The target is SsrA-binding protein from Alphaproteobacteria, a partner of tmRNA in the rescue of stalled ribosomes. The site comprises its N-terminal segment, neighboring strands, a loop and the edges of nearby helices. The binder is a helical miniprotein of 80 residues. All structures and changes in binding described here are computational predictions, not measurements.

Target sequence: MSPIISNRRAKREYEILETVEAGIILSGPEVKSLRLGKANIGDAYADPKDGEMWLINCHISEYNNAQKEFHTSPTRPRKLLLHKKEIKKLQGSVQKQGLTLIVLKIFFNFKGVAKIILGLGRGKKDRDKRADEKRRDWQRQKQRLLRAKN

Starting binder sequence: MTAAEYREMLRANAPKIRRFGRYVRERGLDVANLTDAQIERLEAQLLIEDDDDPLTGFNTIFAIKRGMPDLYQEALEIAQ

Predicted starting complex, target first:
Amino acid sequence: MSPIISNRRAKREYEILETVEAGIILSGPEVKSLRLGKANIGDAYADPKDGEMWLINCHISEYNNAQKEFHTSPTRPRKLLLHKKEIKKLQGSVQKQGLTLIVLKIFFNFKGVAKIILGLGRGKKDRDKRADEKRRDWQRQKQRLLRAKN
Amino acid sequence: MTAAEYREMLRANAPKIRRFGRYVRERGLDVANLTDAQIERLEAQLLIEDDDDPLTGFNTIFAIKRGMPDLYQEALEIAQ
């Protein structure tokens, strides 16, 4: 049980050019699940859209085995709290340079506020980010299956 | 989180709490007598250094202070 969640594979797969700290608004149940370490950021990324920054594919498990009639998605898009100047800079990097905003860590700071560290990354083995997305997803899926053997 | 869950967090992360305690002492500080300004500065330094072990120890201590203060003195004793 760890109070921080780190993406340990990110540095193997990406050259991290810079990092940015962001805030995140979580519901009460999400906060409780995150404190128990019931989250997966391995497939998470940040997506700039319409002047905002969105956290995508960040899985936070439902707390207290919520009933099915409460249809809150564990991977719902979540708005990140950054200055608009930072969002515009990062959007340019993603769109013009083909870089990816990877989630490196999610944690609570010493005041108990949820924070995320984003990494602006370039794929280490990829010639073109778009051309290699299918190949990368397949390799990641294959590695997960092989890890289950041990 | 329940009291049992906080106790498990403390137990599971005791080595990392010791790593944080060493980190603090190497900087001439006393983990039992940190000001809020010192805590904020330590957090920023730990994030820059990108070493999860003392950062985990740091986060464990302050999660306990906020959520289960009855355990805080035990966490400090591990760090010292």

Initially, binder helix 1 lies by the target's N-terminus, helix 2 meets target Phe107, Asn109 and Phe110, and helix 3 spans target Pro3, Ile4 and the loop bearing Phe110. Binder Asp50 and Asp52 form salt bridges with target lysines. Each step makes substitutions in the best binder so far, termed the incumbent.

The first step examines E40Q and L47I, which greatly diminish predicted binding. In the incumbent, binder Glu40 rests against target Phe110, and Leu47 against target Phe107. The variant cannot be placed reliably, so its contacts are unknown. Lost charge or a poorer fit of the β-branched isoleucine could be responsible.

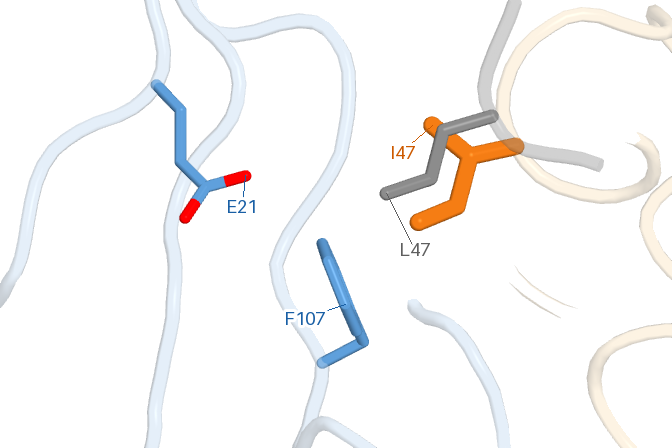
L47I beside target Glu21 and Phe107, with the old side chain gray, the new one orange and target residues blue. Each close-up shows one of several predicted models, with close polar atoms joined by dashes; a bond that most other predictions lack is treated as absent in the text.

Following D36S and I39E in helix 2, predicted affinity decreases sharply. Binder Asp36 only grazes target Phe110, whereas Ile39 lies against it. Again no dependable binding mode emerges. A carboxylate at position 39 may be a poor neighbor for the aromatic ring, although the two substitutions are not separated.

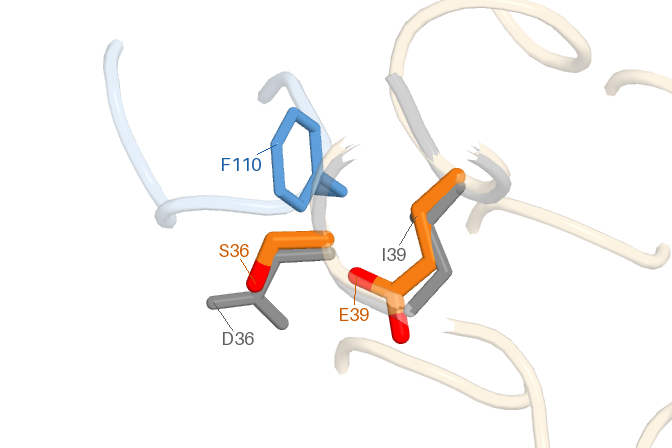
I39E and D36S near target Phe110, with the variant superposed on the earlier design's pose.

Given N59L and D70G, the variant is expected to surpass the incumbent. Binder Asn59, in helix 3, touches target Pro3 and Ile4; leucine retains both and also reaches Phe107 and Asn109. Binder Glu40 gains a salt bridge to target Lys111, while Asp50 loses its bridge to Lys105. Position 70 makes no persistent contact in either form, so the gain plausibly comes from replacing an amide with a hydrophobic side chain in a largely nonpolar patch. Both substitutions are carried forward.

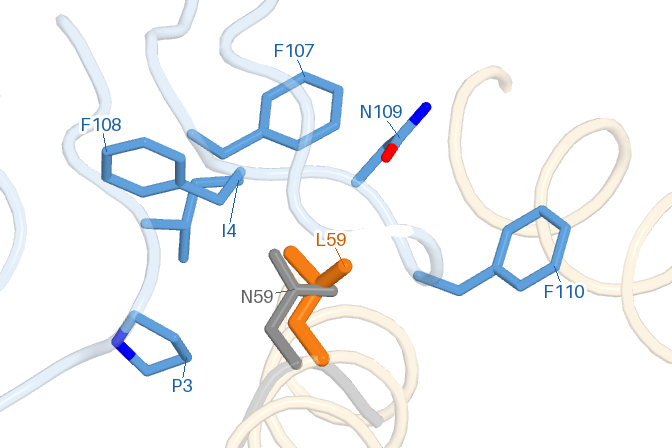
N59L among target Pro3, Ile4, Phe107, Phe108, Asn109 and Phe110.

D52S with F62M is predicted to be about neutral for binding, and the incumbent stays. Serine gives up the hydrogen bond to target Ser6 and the salt bridge to Lys105 made by binder Asp52, and the Glu40 bridge to target Lys111 also lapses. Methionine takes over the contact of binder Phe62 with target Phe110. Either these polar interactions contribute little or the methionine compensates for them.

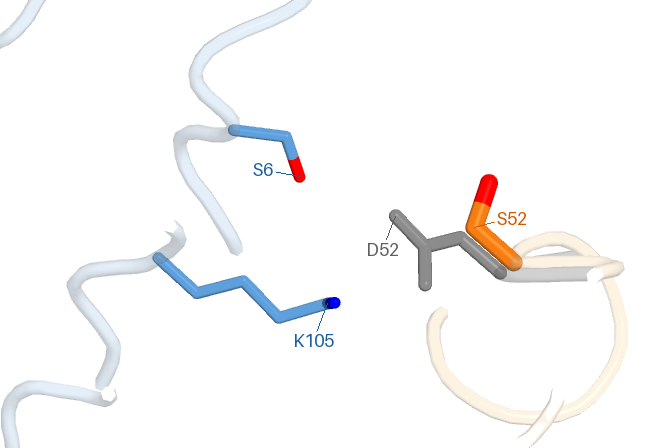
D52S beside target Ser6 and Lys105.

Here E40Q is examined with L47M. Modelled binding is diminished, and the pair is discarded. Binder Gln40 still touches target Phe110 but cannot form the salt bridge to Lys111, while Met47 meets target Phe107 and Ile117 just as leucine does. That bridge disappears without net cost in the preceding step, so the fit of the more flexible methionine may also matter.

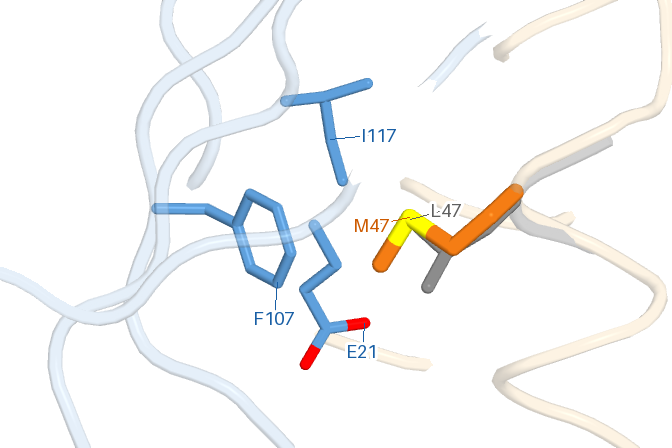
L47M beside target Glu21, Phe107 and Ile117.

After E43H and L55S, computed affinity falls far below that of the incumbent. Binder Glu43 lies against target Asn109 and Phe110 and hydrogen-bonds to the Phe110 backbone. Histidine bonds to target Glu21 instead and touches Phe107 and Phe110. Serine, small and polar, abandons the contacts of binder Leu55 with target Ile4 and Lys105. The loss of the backbone bond, of nonpolar coverage, or of both could explain the decline.

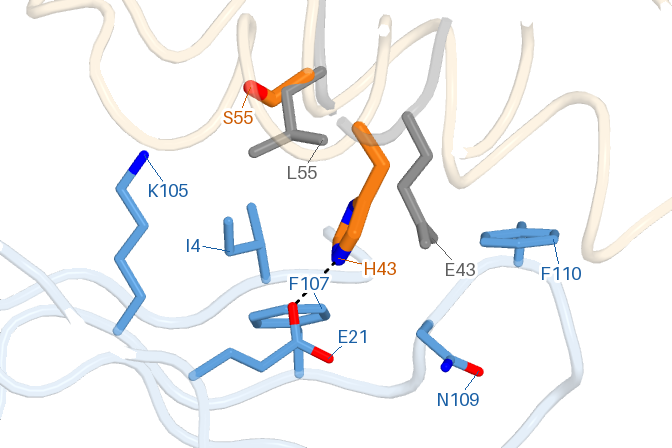
E43H and L55S with target Ile4, Glu21, Lys105, Phe107, Asn109 and Phe110.

With F58N and R66L in helix 3, the variant is expected to fall well short of the incumbent. Binder Phe58 contacts target Phe110, while Arg66 hydrogen-bonds to the backbone of target Asn109 and Phe110 and lies along Lys111 and Gly112. Neither replacement holds a stable contact, and the binder shifts. Leucine cannot donate side-chain hydrogen bonds, and the weakened hold on the loop appears to outweigh any relief of repulsion between Arg66 and target Arg35.

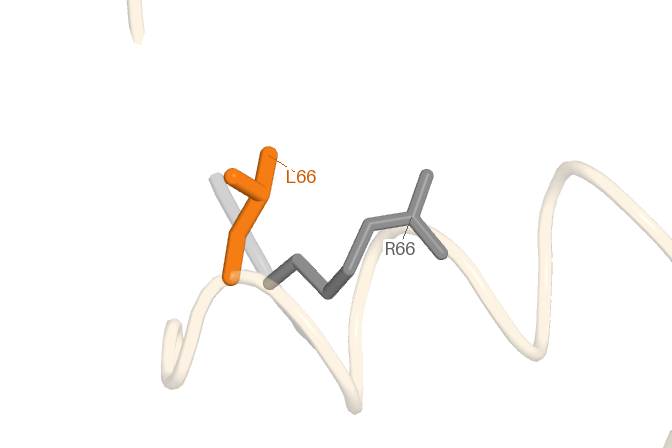
R66L, with the old binder superposed on the new pose and no target residue near enough to draw.

I39K with F62M is favorable for predicted binding, and this variant becomes the incumbent. Both binder positions remain against target Phe110, which Leu59 now also reaches. Binder Asp50 regains its salt bridge to target Lys105, although the Glu40 bridge to Lys111, the Leu55 contact with Lys105 and the Arg66 bond to Asn109 are lost. Flexible lysine and methionine chains may settle more closely around the ring, but neither substitution is tested alone.

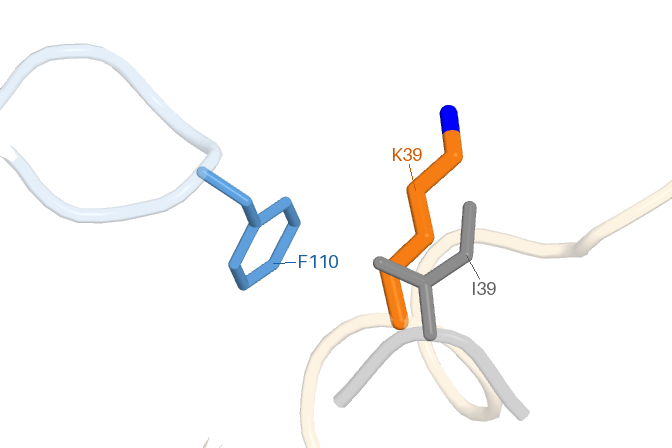
I39K beside target Phe110.

The next step examines M9F and F58Y, which strongly diminish predicted binding. Binder Phe9, in helix 1, keeps the methionine's contact with target Met1 and adds Pro3, while Tyr58 remains against target Phe110. Elsewhere, binder Glu5 loses target Met1, Glu43 lies less closely against Phe110 and Leu59 loses Asn109, although Asp36 and Arg66 gain contacts with the loop. The added bulk may disturb the fit, but the contacts do not clearly account for so large a decline.

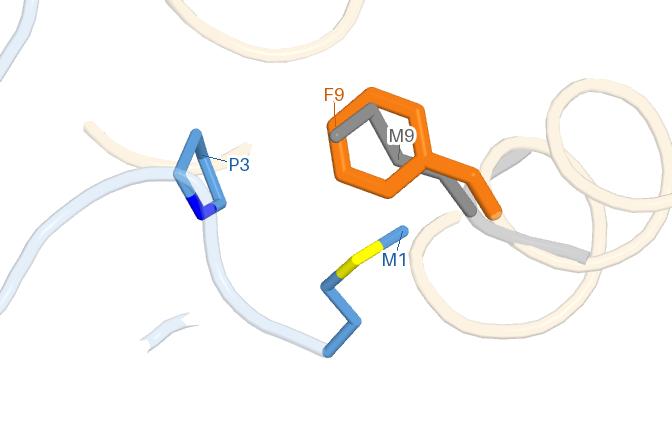
M9F near target Met1 and Pro3, with the old binder superposed on the new pose.

Predicted affinity following T56Y and F58W decreases markedly. Binder Thr56 touches only target Pro3; tyrosine adds contact with Ile4 and a hydrogen bond to its backbone. Trp58 stays against target Phe110. However, binder Met1, Glu5 and Asn13 all lose their hold on target Met1, suggesting that the larger rings are accommodated at the expense of the N-terminal interface.

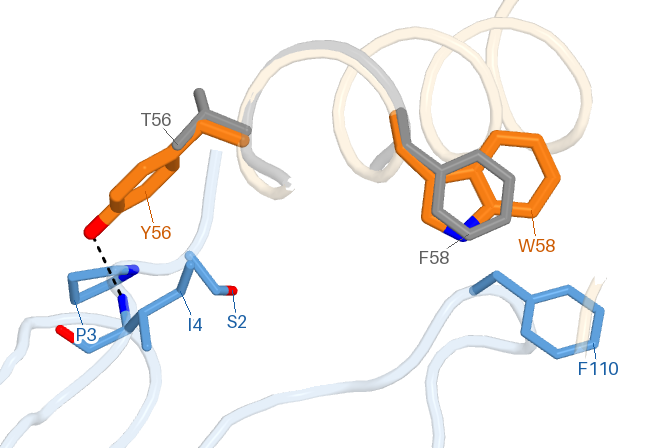
T56Y and F58W with target Ser2, Pro3, Ile4 and Phe110, the old binder being superposed on the new pose.

Given A37D and K39A, the variant is expected to roughly equal the incumbent, which is retained. Binder position 37 stays clear of the target, and Ala39 still touches target Phe110. The lysine's charge and length therefore seem dispensable, and a small nonpolar surface may suffice there.

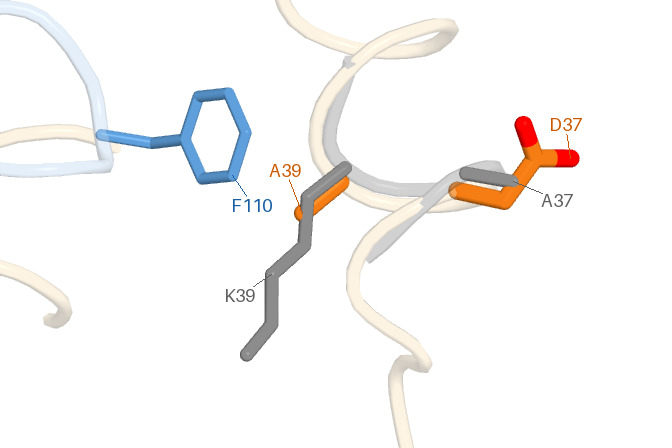
K39A and A37D near target Phe110.

F58L with L59Y is unfavorable for modelled binding. Binder Leu58 keeps the contact with target Phe110, and Tyr59 meets the same residues as leucine: target Pro3, Ile4, Phe107, Asn109 and Phe110. Binder Glu43 nevertheless loses target Asn109, and Arg66 loses Lys111. A tyrosine in this enclosed position may ease its neighbors away from the loop.

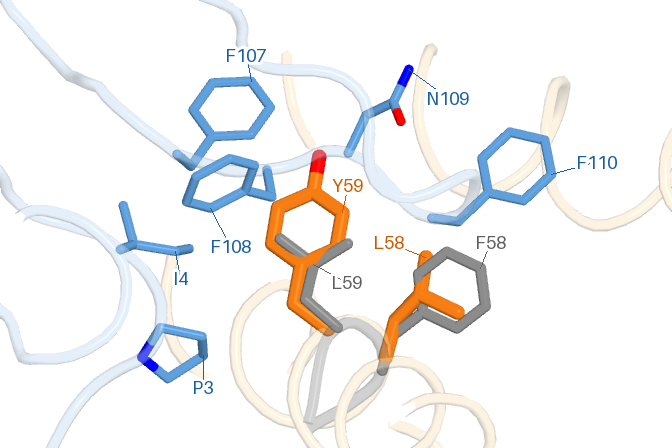
L59Y and F58L among target Pro3, Ile4, Phe107, Phe108, Asn109 and Phe110.

Here T56Y and L59Y are examined together, and predicted binding is diminished. Both binder tyrosines reach target Met1, and Tyr56 again bonds to the Ile4 backbone, but Tyr59 lacks the leucine's contacts with Pro3 and Phe107. As in the earlier T56Y variant, binder Met1, Glu5 and Asn13 release target Met1. New interactions, including the Glu40 salt bridge to target Lys111 and a backbone hydrogen bond from Leu47 to target Lys105, apparently do not compensate.

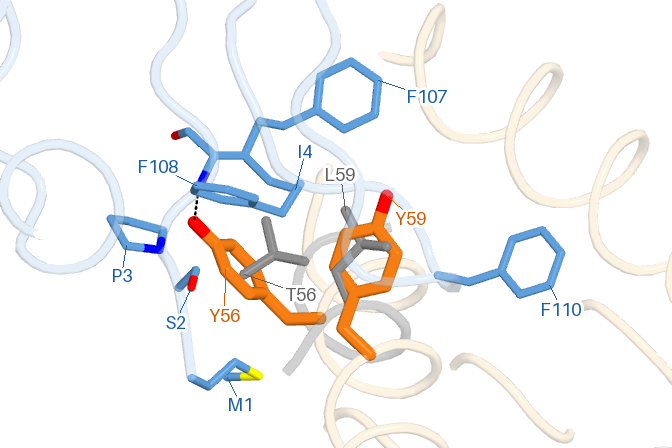
L59Y and T56Y with target Met1, Ser2, Pro3, Ile4, Phe107, Phe108 and Phe110.

Computed affinity following D36E and F58L is essentially maintained, and the incumbent stays. Binder Glu36, like aspartate, only brushes target Phe110. Leu58 has no lasting contact in this variant, while binder Met1 gains one with target Leu36. An aromatic ring thus seems unnecessary at position 58, which points to L59Y as the likelier cause of the decline seen when it accompanies F58L.

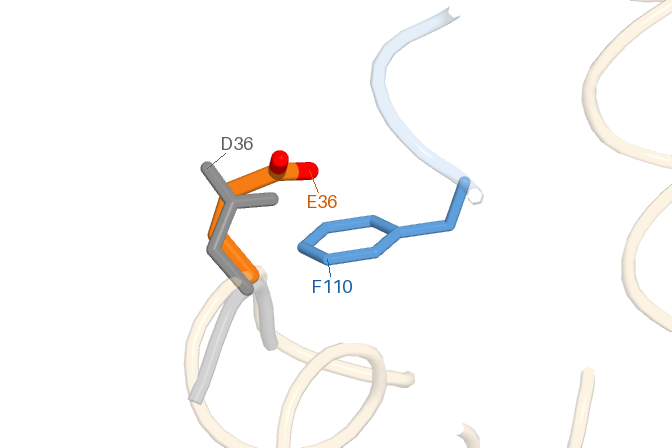
D36E near target Phe110.

With E43H and L47Y, the variant is expected to fall far short of the incumbent. Binder Glu43 ordinarily bonds to the target Phe110 backbone, and Leu47 fits against target Lys105, Phe107 and Ile117. The variant yields no trustworthy arrangement on the target. Tyrosine may be too large for that surface, but E43H also features in an earlier large decline and could be sufficient by itself.

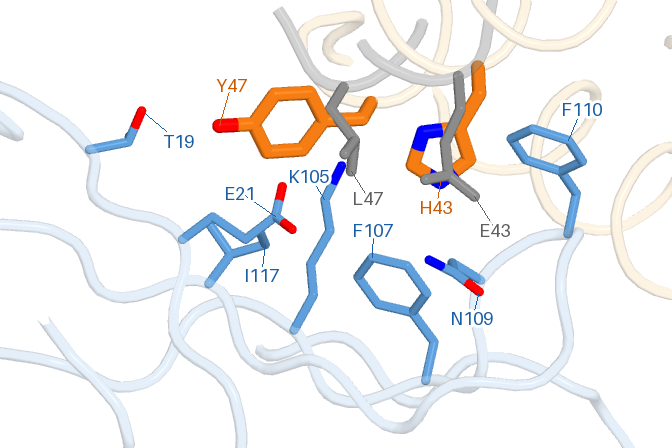
L47Y and E43H with target Thr19, Glu21, Lys105, Phe107, Asn109, Phe110 and Ile117.

E5K with F58Y is strongly unfavorable for predicted binding. Binder Lys5 loses the glutamate's contact with target Met1, and Tyr58 leaves target Phe110. The binder shifts, gaining backbone hydrogen bonds to target Lys11 and Lys105, while Asn13 releases target Met1 and Lys39 releases Phe110. Charge reversal near a basic target surface may contribute, although both variants containing F58Y fare badly.

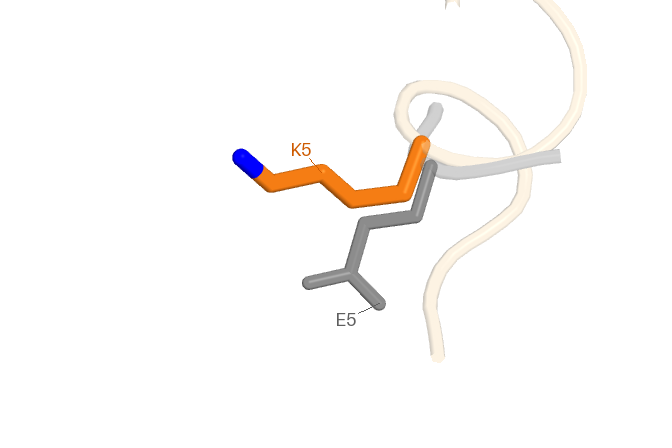
E5K, with the old binder superposed on the new pose and no target residue near enough to draw.

The best design overall carries I39K, N59L, F62M and D70G. Its interface is modelled with confidence, and it is predicted to bind far better than the starting design.

Final binder sequence: MTAAEYREMLRANAPKIRRFGRYVRERGLDVANLTDAQKERLEAQLLIEDDDDPLTGFLTIMAIKRGMPGLYQEALEIAQ

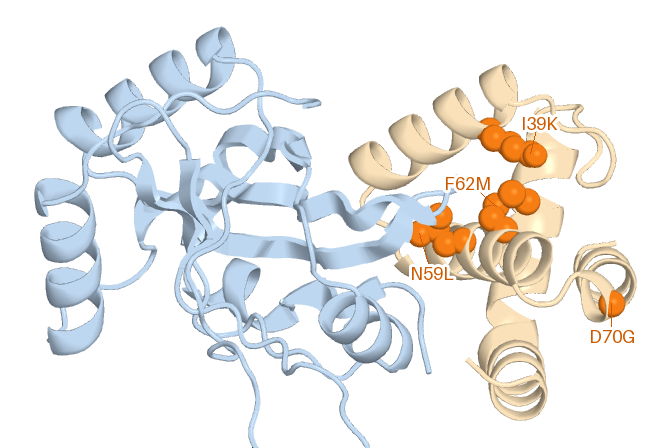
The final complex, with the target pale blue, the binder pale orange and side chains that differ from the start as orange spheres.

The predictions favor a binder that surrounds target Phe110 and covers the adjoining nonpolar patch of Pro3, Ile4 and Phe107. Leucine suits the central binder position 59 better than asparagine or tyrosine appears to, supported by Leu47 and Leu55 on the target strands. Around Phe110, moderate hydrophobic surfaces are preferred: methionine at 62, phenylalanine or leucine at 58, and lysine or alanine at 39. Binder Glu43 and Arg66 supply hydrogen bonds to the loop backbone and are best kept, as are the helix 1 contacts of Glu5, Met9 and Asn13 with target Met1. Binder Asp50 complements target Lys11 and Lys105, while the salt bridges of Glu40 and Asp52 seem less essential.

Because substitutions come in pairs, individual assignments remain inferences. The predictions nonetheless argue against larger aromatic residues at binder positions 9, 47, 56, 58 and 59, glutamate at 39, glutamine at 40, lysine at 5, and small polar residues at 55 or 58. Added contacts bring no predicted benefit when they loosen the hold on the target's N-terminus or its Phe110 loop.